A binder to this site on a Transposase IS200-like domain-containing protein from Bacillota faces a mixed chemical problem: aromatic and aliphatic side chains lie among carboxylates and exposed loop backbone, so covering the nonpolar surface also means accommodating polar groups. All structures and outcomes here are computed, not measured, and every statement about binding is a prediction drawn from a modelled interface.

Target sequence: MILPKGVTGYYYAEHDMPPTIDGKQFKQHCFSIMGRNNGQVFGSLEQQIAVNFFNAEVKVFNKHMHILLNVHYPFLAFASFVDFENIDFIDEPELMKQFSPFYKVLGREELIDPLIIKEGTGKIILENDNELNSAELNQIAYWKPKSVGEVIYNFWD

Starting 89-residue minibinder: MSLEEAFLDALEDLFEELKEVAKKLQDPEEREEVLAGRRQYQEHIKAKIPNKYKSGKYEGLSEDEVQEVERKTIKAVKEIMEEAIKKAQ

Structure prediction before any mutation:
């Protein structure tokens, strides 16, 4: 995929400011889809500090997992584990079908794709297809994320 | 000095600030103010740790190791902030 401008939530110039997704609608979709699958949604879904994504903790198909939505782009992913150091991305084919009408659902293989970073004179160059602004590239240089998924769902804020 | 020792020292230096931040996060109005300024607070932490390096307190650490201390310290602060919010709810 092409990493779009502002996906990380960082910008210097006002014209680089990313859009914002409606968290209420995400909450409604999570409750509706969990209801269809006899699943449960835990927590409030309203407060996530220091991240650029919504995180719905759910129990469905007899397992606990997370539904992640980037706050700036409609990029949705599933994870078995989320903390401040790691996200373990997974594929959930049945839920992918049900969320796909509303969001671009990203697969595990795409999300674990490694970042290809070259350090030039004074700046990093990200060789992965991207439209990232200079503020976002500076954050990548600092946090050294390992994969595309760690850029889309980050703890940098 | 080891990475672990430098990390614990950085947290010790931030202790009083973190107590005030944690208290503010328990009040809904003050919480919003703290979260609005979180990037500026993160920059404050980043600046504080390099200043210690210049003073010689982190003697024996490479620039990469100092940066790793910064990353670890910031992550620990975010965990403390998250815990403070959860306890208020």
């Amino acid at each position: 995929m092409i990493l779009p401008k502002g996906v990380t939530g960082y910008y210097y110039a006002e014209h680089d400011m990313p859009p914002t997704i409606d968290g209420k609608q995400f909450k409604q979709h999570c409750f509706s889809i969990m209801g269809r699958n006899n699943g449960q949604v835990f927590g409030s879904l309203e407060q996530q500090i220091a991240v650029n994504f919504f995180n719905a903790e759910v129990k469905v198909f007899n397992k606990h997992m997370h539904i992640l939505l980037n706050v700036h782009y409609p990029f949705l992913a599933f994870a078995s584990f989320v903390d401040f150091e790691n996200i373990d991305f997974i594929d959930e084919p049945e839920l992918m079908k049900q969320f796909s009408p509303f969001y671009k659902v990203l697969g595990r293989e795409e999300l674990i794709d490694p970042l290809i970073i070259k350090e030039g004179t004074g700046k990093i160059i990200l060789e992965n297809d991207n439209e990232l602004n200079s503020a976002e590239l500076n954050q990548i240089a600092y946090w050294k994320p390992k994969s595309v998924g760690e850029v889309i769902y980050n703890f940098w804020d | 000095m080891s990475l672990e020792e430098a990390f614990l020292d950085a947290l010790e230096d931030l202790f009083e600030e973190l107590k005030e931040v944690a208290k503010k996060l328990q009040d809904p109005e003050e919480r919003e103010e703290v979260l609005a300024g979180r990037r500026q607070y993160q920059e404050h932490i980043k600046a504080k740790i390099p200043n210690k390096y210049k003073s010689g307190k982190y003697e024996g650490l490479s620039e990469d190791e100092v940066q790793e201390v910064e990353r670890k310290t910031i992550k620990a602060v975010k965990e403390i902030m998250e815990e403070a919010i959860k306890k208020a709810q």

The binder meets the target through helices 2 and 3. Each trial edits the best design so far, the incumbent, and is compared with it.

Trial 1 makes Glu70→Leu in helix 3, and predicted affinity decreases sharply. The glutamate hydrogen-bonds to target Tyr142. The variant cannot be placed reliably on the target, leaving open whether the missing bond or the new side chain is responsible.

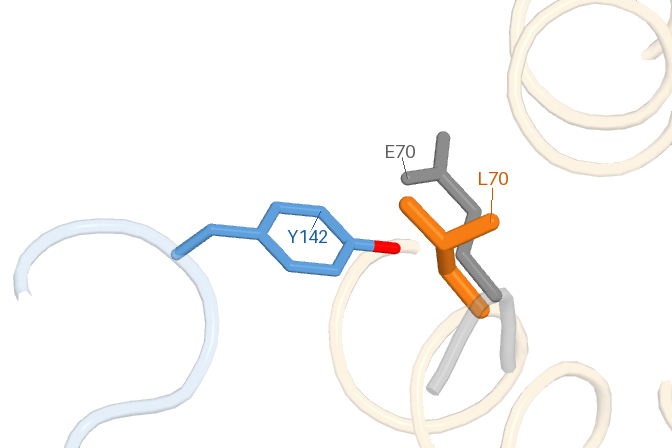
Glu70→Leu near target Tyr142, overlaid on the incumbent's pose, with the old side chain gray, the new one orange and target residues blue. In every panel, a dashed line is a polar contact in that particular model; a bond that most other predictions lack is treated as absent in the text.

Trial 2 pairs Lys46→Arg in helix 2 with Ile74→Ser in helix 3 and is predicted to weaken binding greatly. The original residues rest against target Tyr142 and Trp143, respectively. Serine may cover tryptophan poorly, but the variant's placement is uncertain and neither edit is isolated.

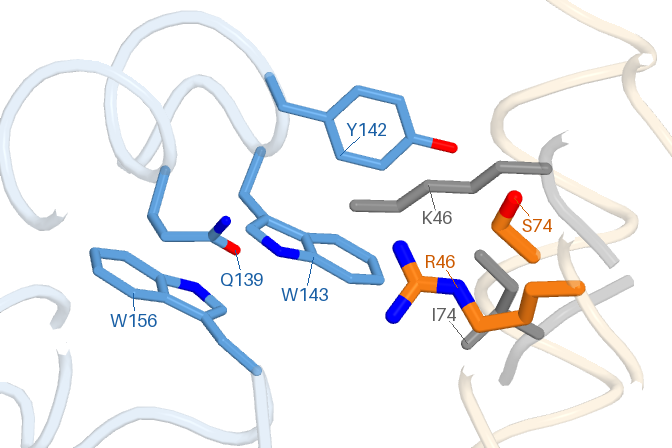
Lys46→Arg and Ile74→Ser, overlaid on the incumbent's pose, near target Gln139, Tyr142, Trp143 and Trp156.

With Gln42→Asn in helix 2 and Glu79→Arg in helix 3, predicted affinity increases in trial 3. The shorter amide keeps the hydrogen bond to the target's Trp156 backbone, and arginine, like glutamate, lies against target Phe84. These unchanged contacts do not explain the gain, although positive charge may suit the nearby target carboxylates. Both edits are carried forward.

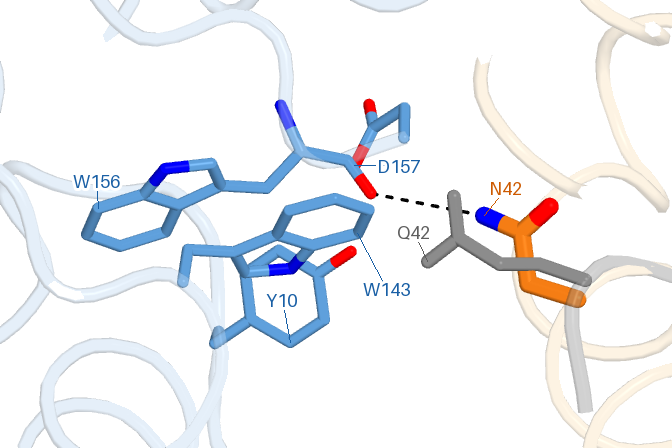
Gln42→Asn among target Tyr10, Trp143, Trp156 and Asp157.

Glu82→Leu in helix 3, trial 4, is predicted to strengthen binding. The incumbent's glutamate touches target Ile49, whereas leucine reaches Phe84 as well, plausibly a better match for this nonpolar patch. Among other shifts, binder Arg79 gains a salt bridge to target Asp83. The leucine is kept.

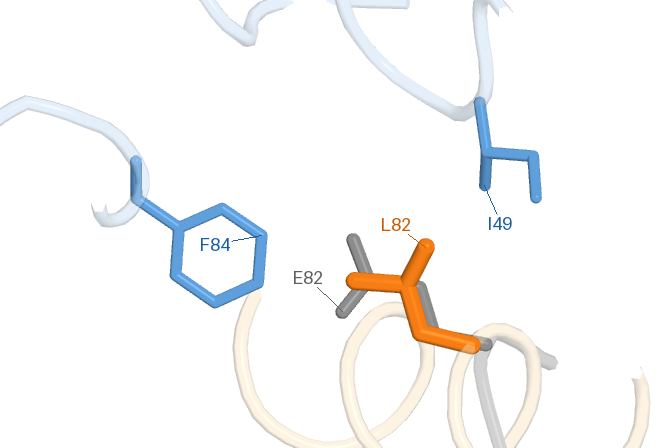
Glu82→Leu beside target Ile49 and Phe84.

Trial 5 combines Arg39→Glu in helix 2 with Lys78→Arg in helix 3, and predicted affinity decreases steeply. Arg39 hydrogen-bonds to the target's Gly9 backbone, lies against its Tyr10 and forms a salt bridge with its terminal Asp157; glutamate instead brings a like charge to that aspartate. At binder position 78, hydrogen bonding moves from the backbone of target Phe155 and Asp157 to that of Phe84. Either change could be costly.

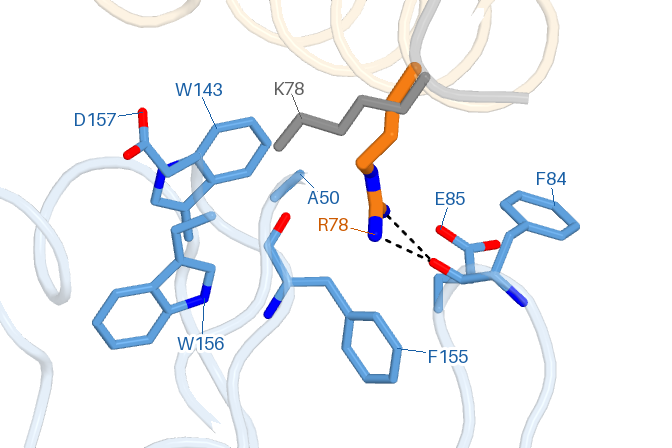
Lys78→Arg with target residues including Ala50, Phe84, Phe155 and Asp157.

In trial 6, Arg39→Ala with Lys78→Arg is predicted to diminish binding greatly. Alanine makes no lasting target contact, Arg78 again bonds to the target's Phe84 backbone, and, as in trial 5, binder Asn42 loses its bond to target Trp156. Charge repulsion alone therefore seems insufficient to explain the previous result, though the two positions remain confounded.

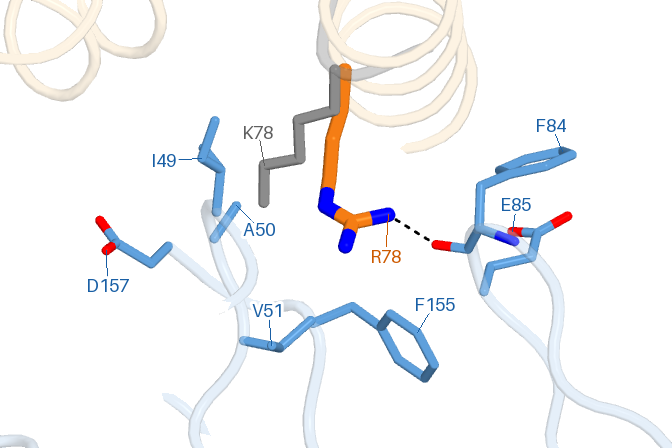
Lys78→Arg with target residues including Ile49, Ala50, Phe84 and Phe155.

Trial 7, Glu70→Gly, is predicted to boost binding. Glycine gives up the hydrogen bond to target Tyr142 and only grazes that residue. Among other shifts, binder Gln67 leaves the tyrosine while the backbone of binder Arg71 gains a hydrogen bond to it. Removing the side chain may let the helix settle closer, suggesting that leucine's problem in trial 1 is its nonpolar bulk. Gly70 joins the incumbent.

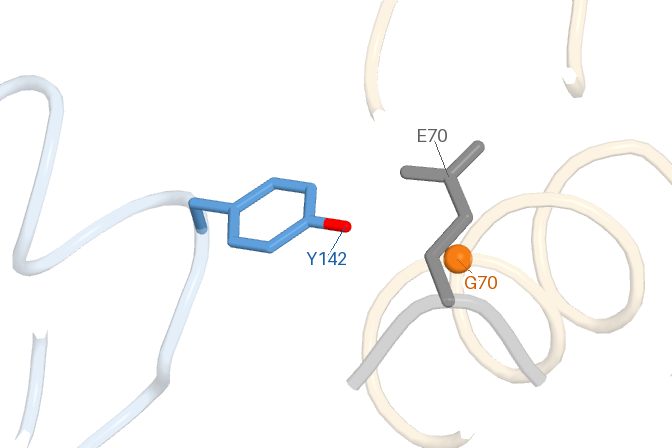
Glu70→Gly beside target Tyr142.

Trial 8 introduces Lys52→Ala in helix 2 and Lys75→Arg in helix 3; predicted affinity increases. Position 52 has no persistent target contact in either form. Arg75 retains lysine's salt bridge to target Glu85 and its contact with Trp143, but not that with Phe84. The contacts offer no clear explanation, and both edits are kept.

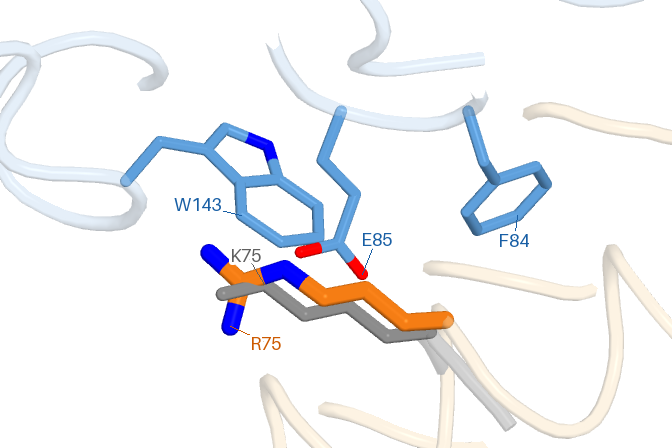
Lys75→Arg near target Phe84, Glu85 and Trp143.

Lys78→Ile, in trial 9, is predicted to weaken binding severely. Isoleucine still touches target Ala50 and Phe84 but cannot reproduce lysine's hydrogen bonds to the Ala50 and Phe155 backbone, and binder Ile85 loses contact with target Ile49. This spot apparently needs a hydrogen-bond donor as well as a hydrocarbon chain.

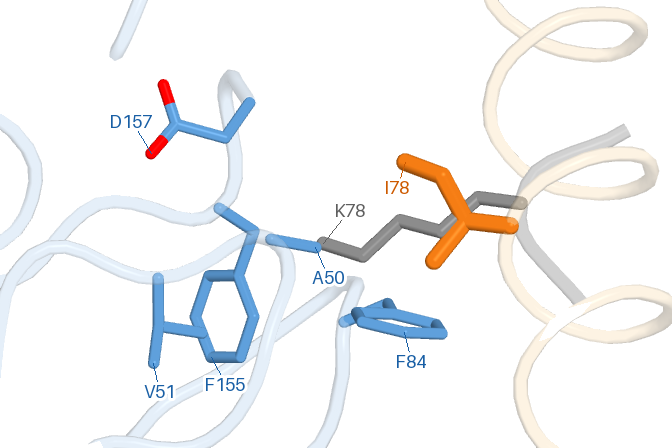
Lys78→Ile among target Ala50, Val51, Phe84, Phe155 and Asp157.

With Arg39→Gln and Ile74→Val in trial 10, predicted affinity decreases sharply. Glutamine hydrogen-bonds to target Asp157 but forfeits the salt bridge and the contacts with target Gly9 and Tyr10. Valine keeps target Trp143 and loses Tyr142. Both replacements are shorter, so lost reach at either position, or lost charge, could be responsible.

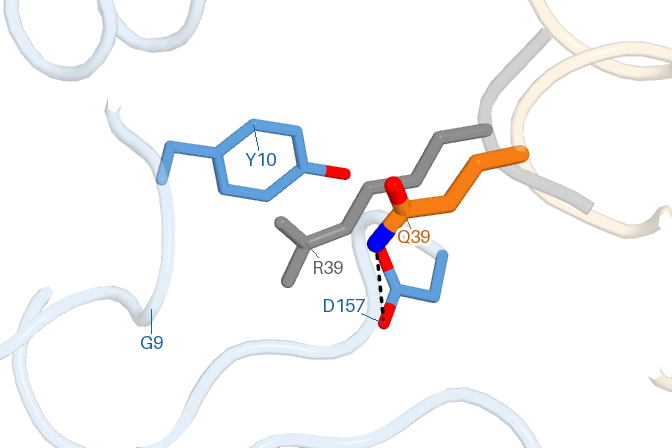
Arg39→Gln near target Gly9, Tyr10 and Asp157.

Trial 11 joins Glu43→Lys in helix 2 to Arg75→Tyr and is predicted to diminish binding greatly. Glu43 only brushes target Gln139, and lysine finds no stable partner. Tyr75 lies against target Phe84, Glu85 and Trp143 but lacks the salt bridge to Glu85. That loss is a plausible cause, though the charge reversal at position 43 may contribute.

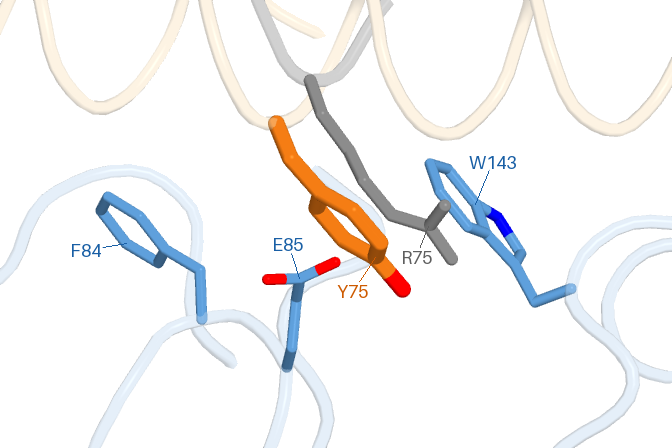
Arg75→Tyr beside target Phe84, Glu85 and Trp143.

Trial 12 makes Asn42→Met and Lys46→Ile, and predicted affinity decreases steeply. In the incumbent, Asn42 bonds to the target's Trp156 backbone, while Lys46 bonds to target Gln139 and rests on Tyr142. Nonpolar replacements presumably leave the polar partners unsatisfied, but no dependable model of the complex emerges to show this.

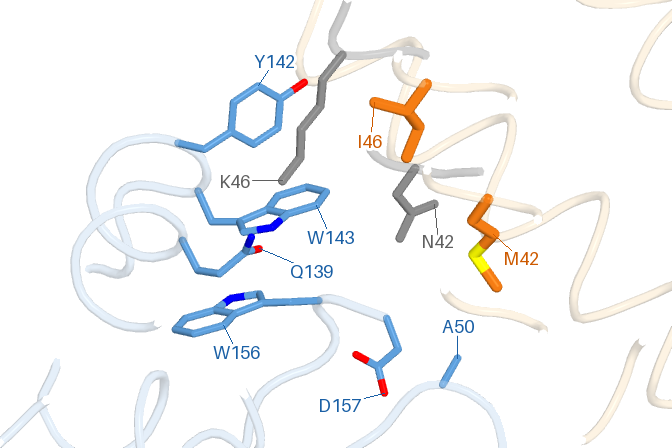
Asn42→Met and Lys46→Ile, overlaid on the incumbent's pose, with target residues including Gln139, Tyr142 and Trp156.

In trial 13, Arg38→Phe and Lys46→Arg, both in helix 2, are predicted to weaken binding greatly. Arg38 lies against target Asp157 and donates a hydrogen bond to its backbone, which a phenyl ring cannot do. Arginine at position 46 might also disturb the contacts with target Gln139 and Tyr142. The variant's binding mode is too uncertain to decide.

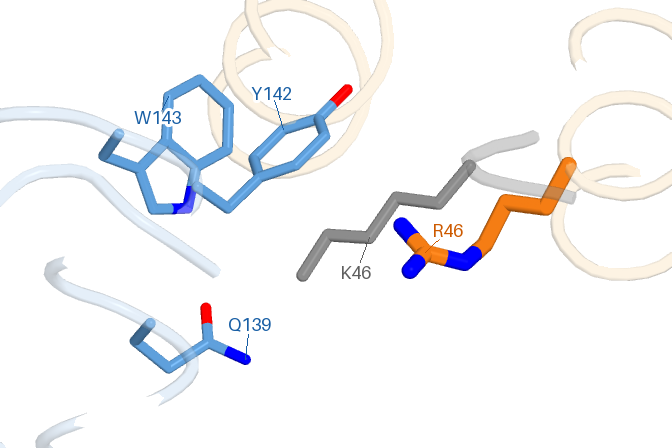
Lys46→Arg, overlaid on the incumbent's pose, near target Gln139, Tyr142 and Trp143.

Ile74→Tyr, trial 14, brings a large decrease in predicted affinity. Tyrosine keeps contact with target Trp143, loses Tyr142 and bonds to the Trp156 backbone. Meanwhile binder Asn42 loses its own bond there, and binder Arg39 no longer packs against target Asp157. The larger ring may be crowding helix 2.

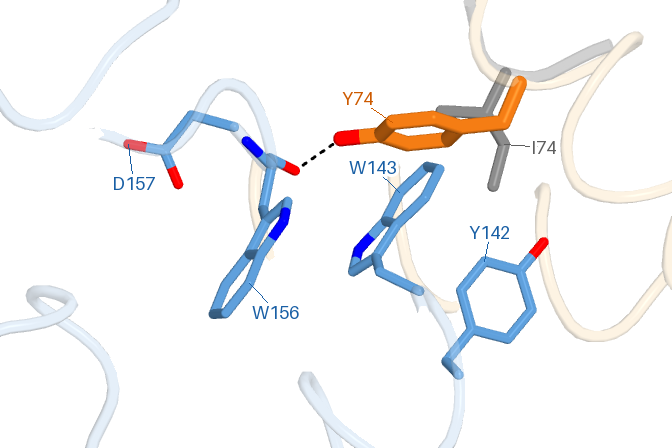
Ile74→Tyr among target Tyr142, Trp143, Trp156 and Asp157.

Trial 15, Asn42→Lys, is predicted to diminish binding. Lysine preserves the bond to the target's Trp156 backbone and adds bonds to its Tyr10 and Gln139, but binder Lys46 loses its bond to that glutamine. Competition between neighbouring lysines may outweigh the added interactions.

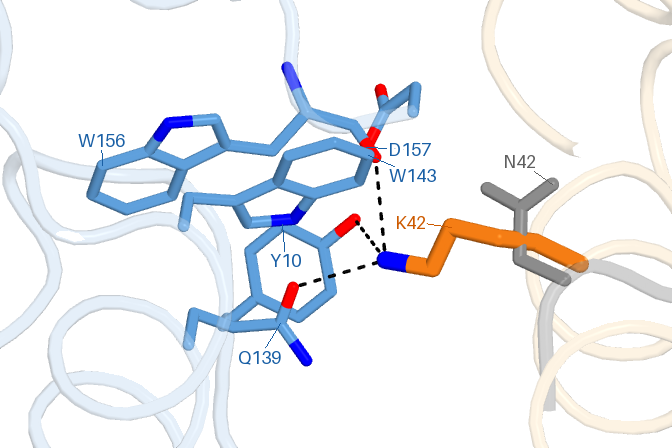
Asn42→Lys with target residues including Tyr10, Gln139 and Trp156.

With Arg71→Tyr in helix 3, trial 16, predicted affinity decreases sharply. Tyrosine still touches target Tyr142 and bonds to its backbone, but the bond made by the binder's own backbone disappears, as does contact with target Trp143. Binder Arg75 also stops packing against target Glu85 and Trp143, suggesting that a rigid ring fits here less well than a flexible chain.

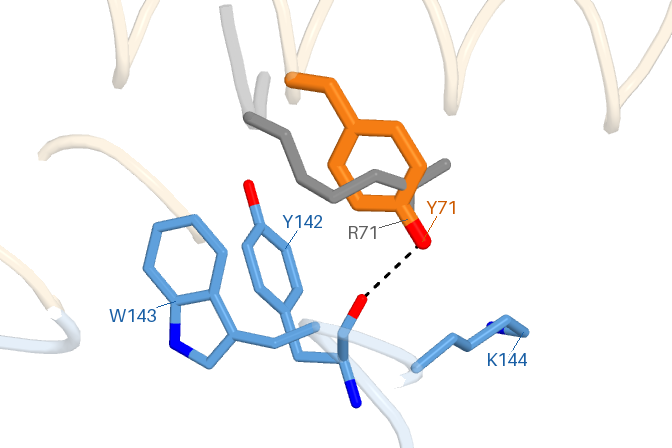
Arg71→Tyr near target Tyr142, Trp143 and Lys144.

The best design overall comes from trial 8. It carries Gln42→Asn, Lys52→Ala, Glu70→Gly, Lys75→Arg, Glu79→Arg and Glu82→Leu, its interface is modelled with confidence, and its predicted affinity is far above that of the starting design.

Final sequence: MSLEEAFLDALEDLFEELKEVAKKLQDPEEREEVLAGRRQYNEHIKAKIPNAYKSGKYEGLSEDEVQEVGRKTIRAVKRIMLEAIKKAQ

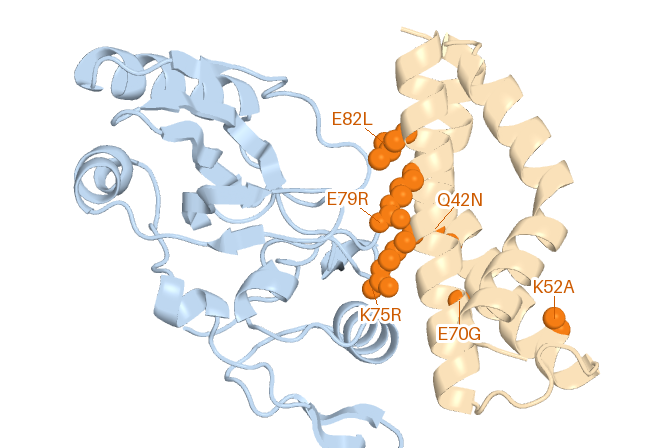
The final complex, with the target pale blue, the binder pale orange and side chains that differ from the start as orange spheres.

The predictions favor a binder that covers the target's nonpolar side chains while supplying donors to its backbone and positive charge to its carboxylates. On binder helix 2, this means Arg38 and Arg39 at target Asp157, a short amide at position 42 for the target's Trp156 backbone, and Lys46 at target Gln139 and Tyr142. On helix 3, it means Gly70, flexible Arg71 and aliphatic Ile74 around target Tyr142 and Trp143, arginines at 75 and 79 for target Glu85, and Lys78 for the backbone of target Ala50 and Phe155. Binder Leu35, Leu82 and Ile85 provide nonpolar cover for target Ile49.

Single edits support the preferences at binder positions 42, 70, 71, 74, 78 and 82; the rest are inferred from paired edits or contacts alone. The predictions disfavor leucine at 70, tyrosine at 71 or 74, lysine at 42 and isoleucine at 78, and, less certainly, removing the positive charge at 38, 39, 46 or 75. They also caution against adding a hydrogen bond that takes a neighbour's partner.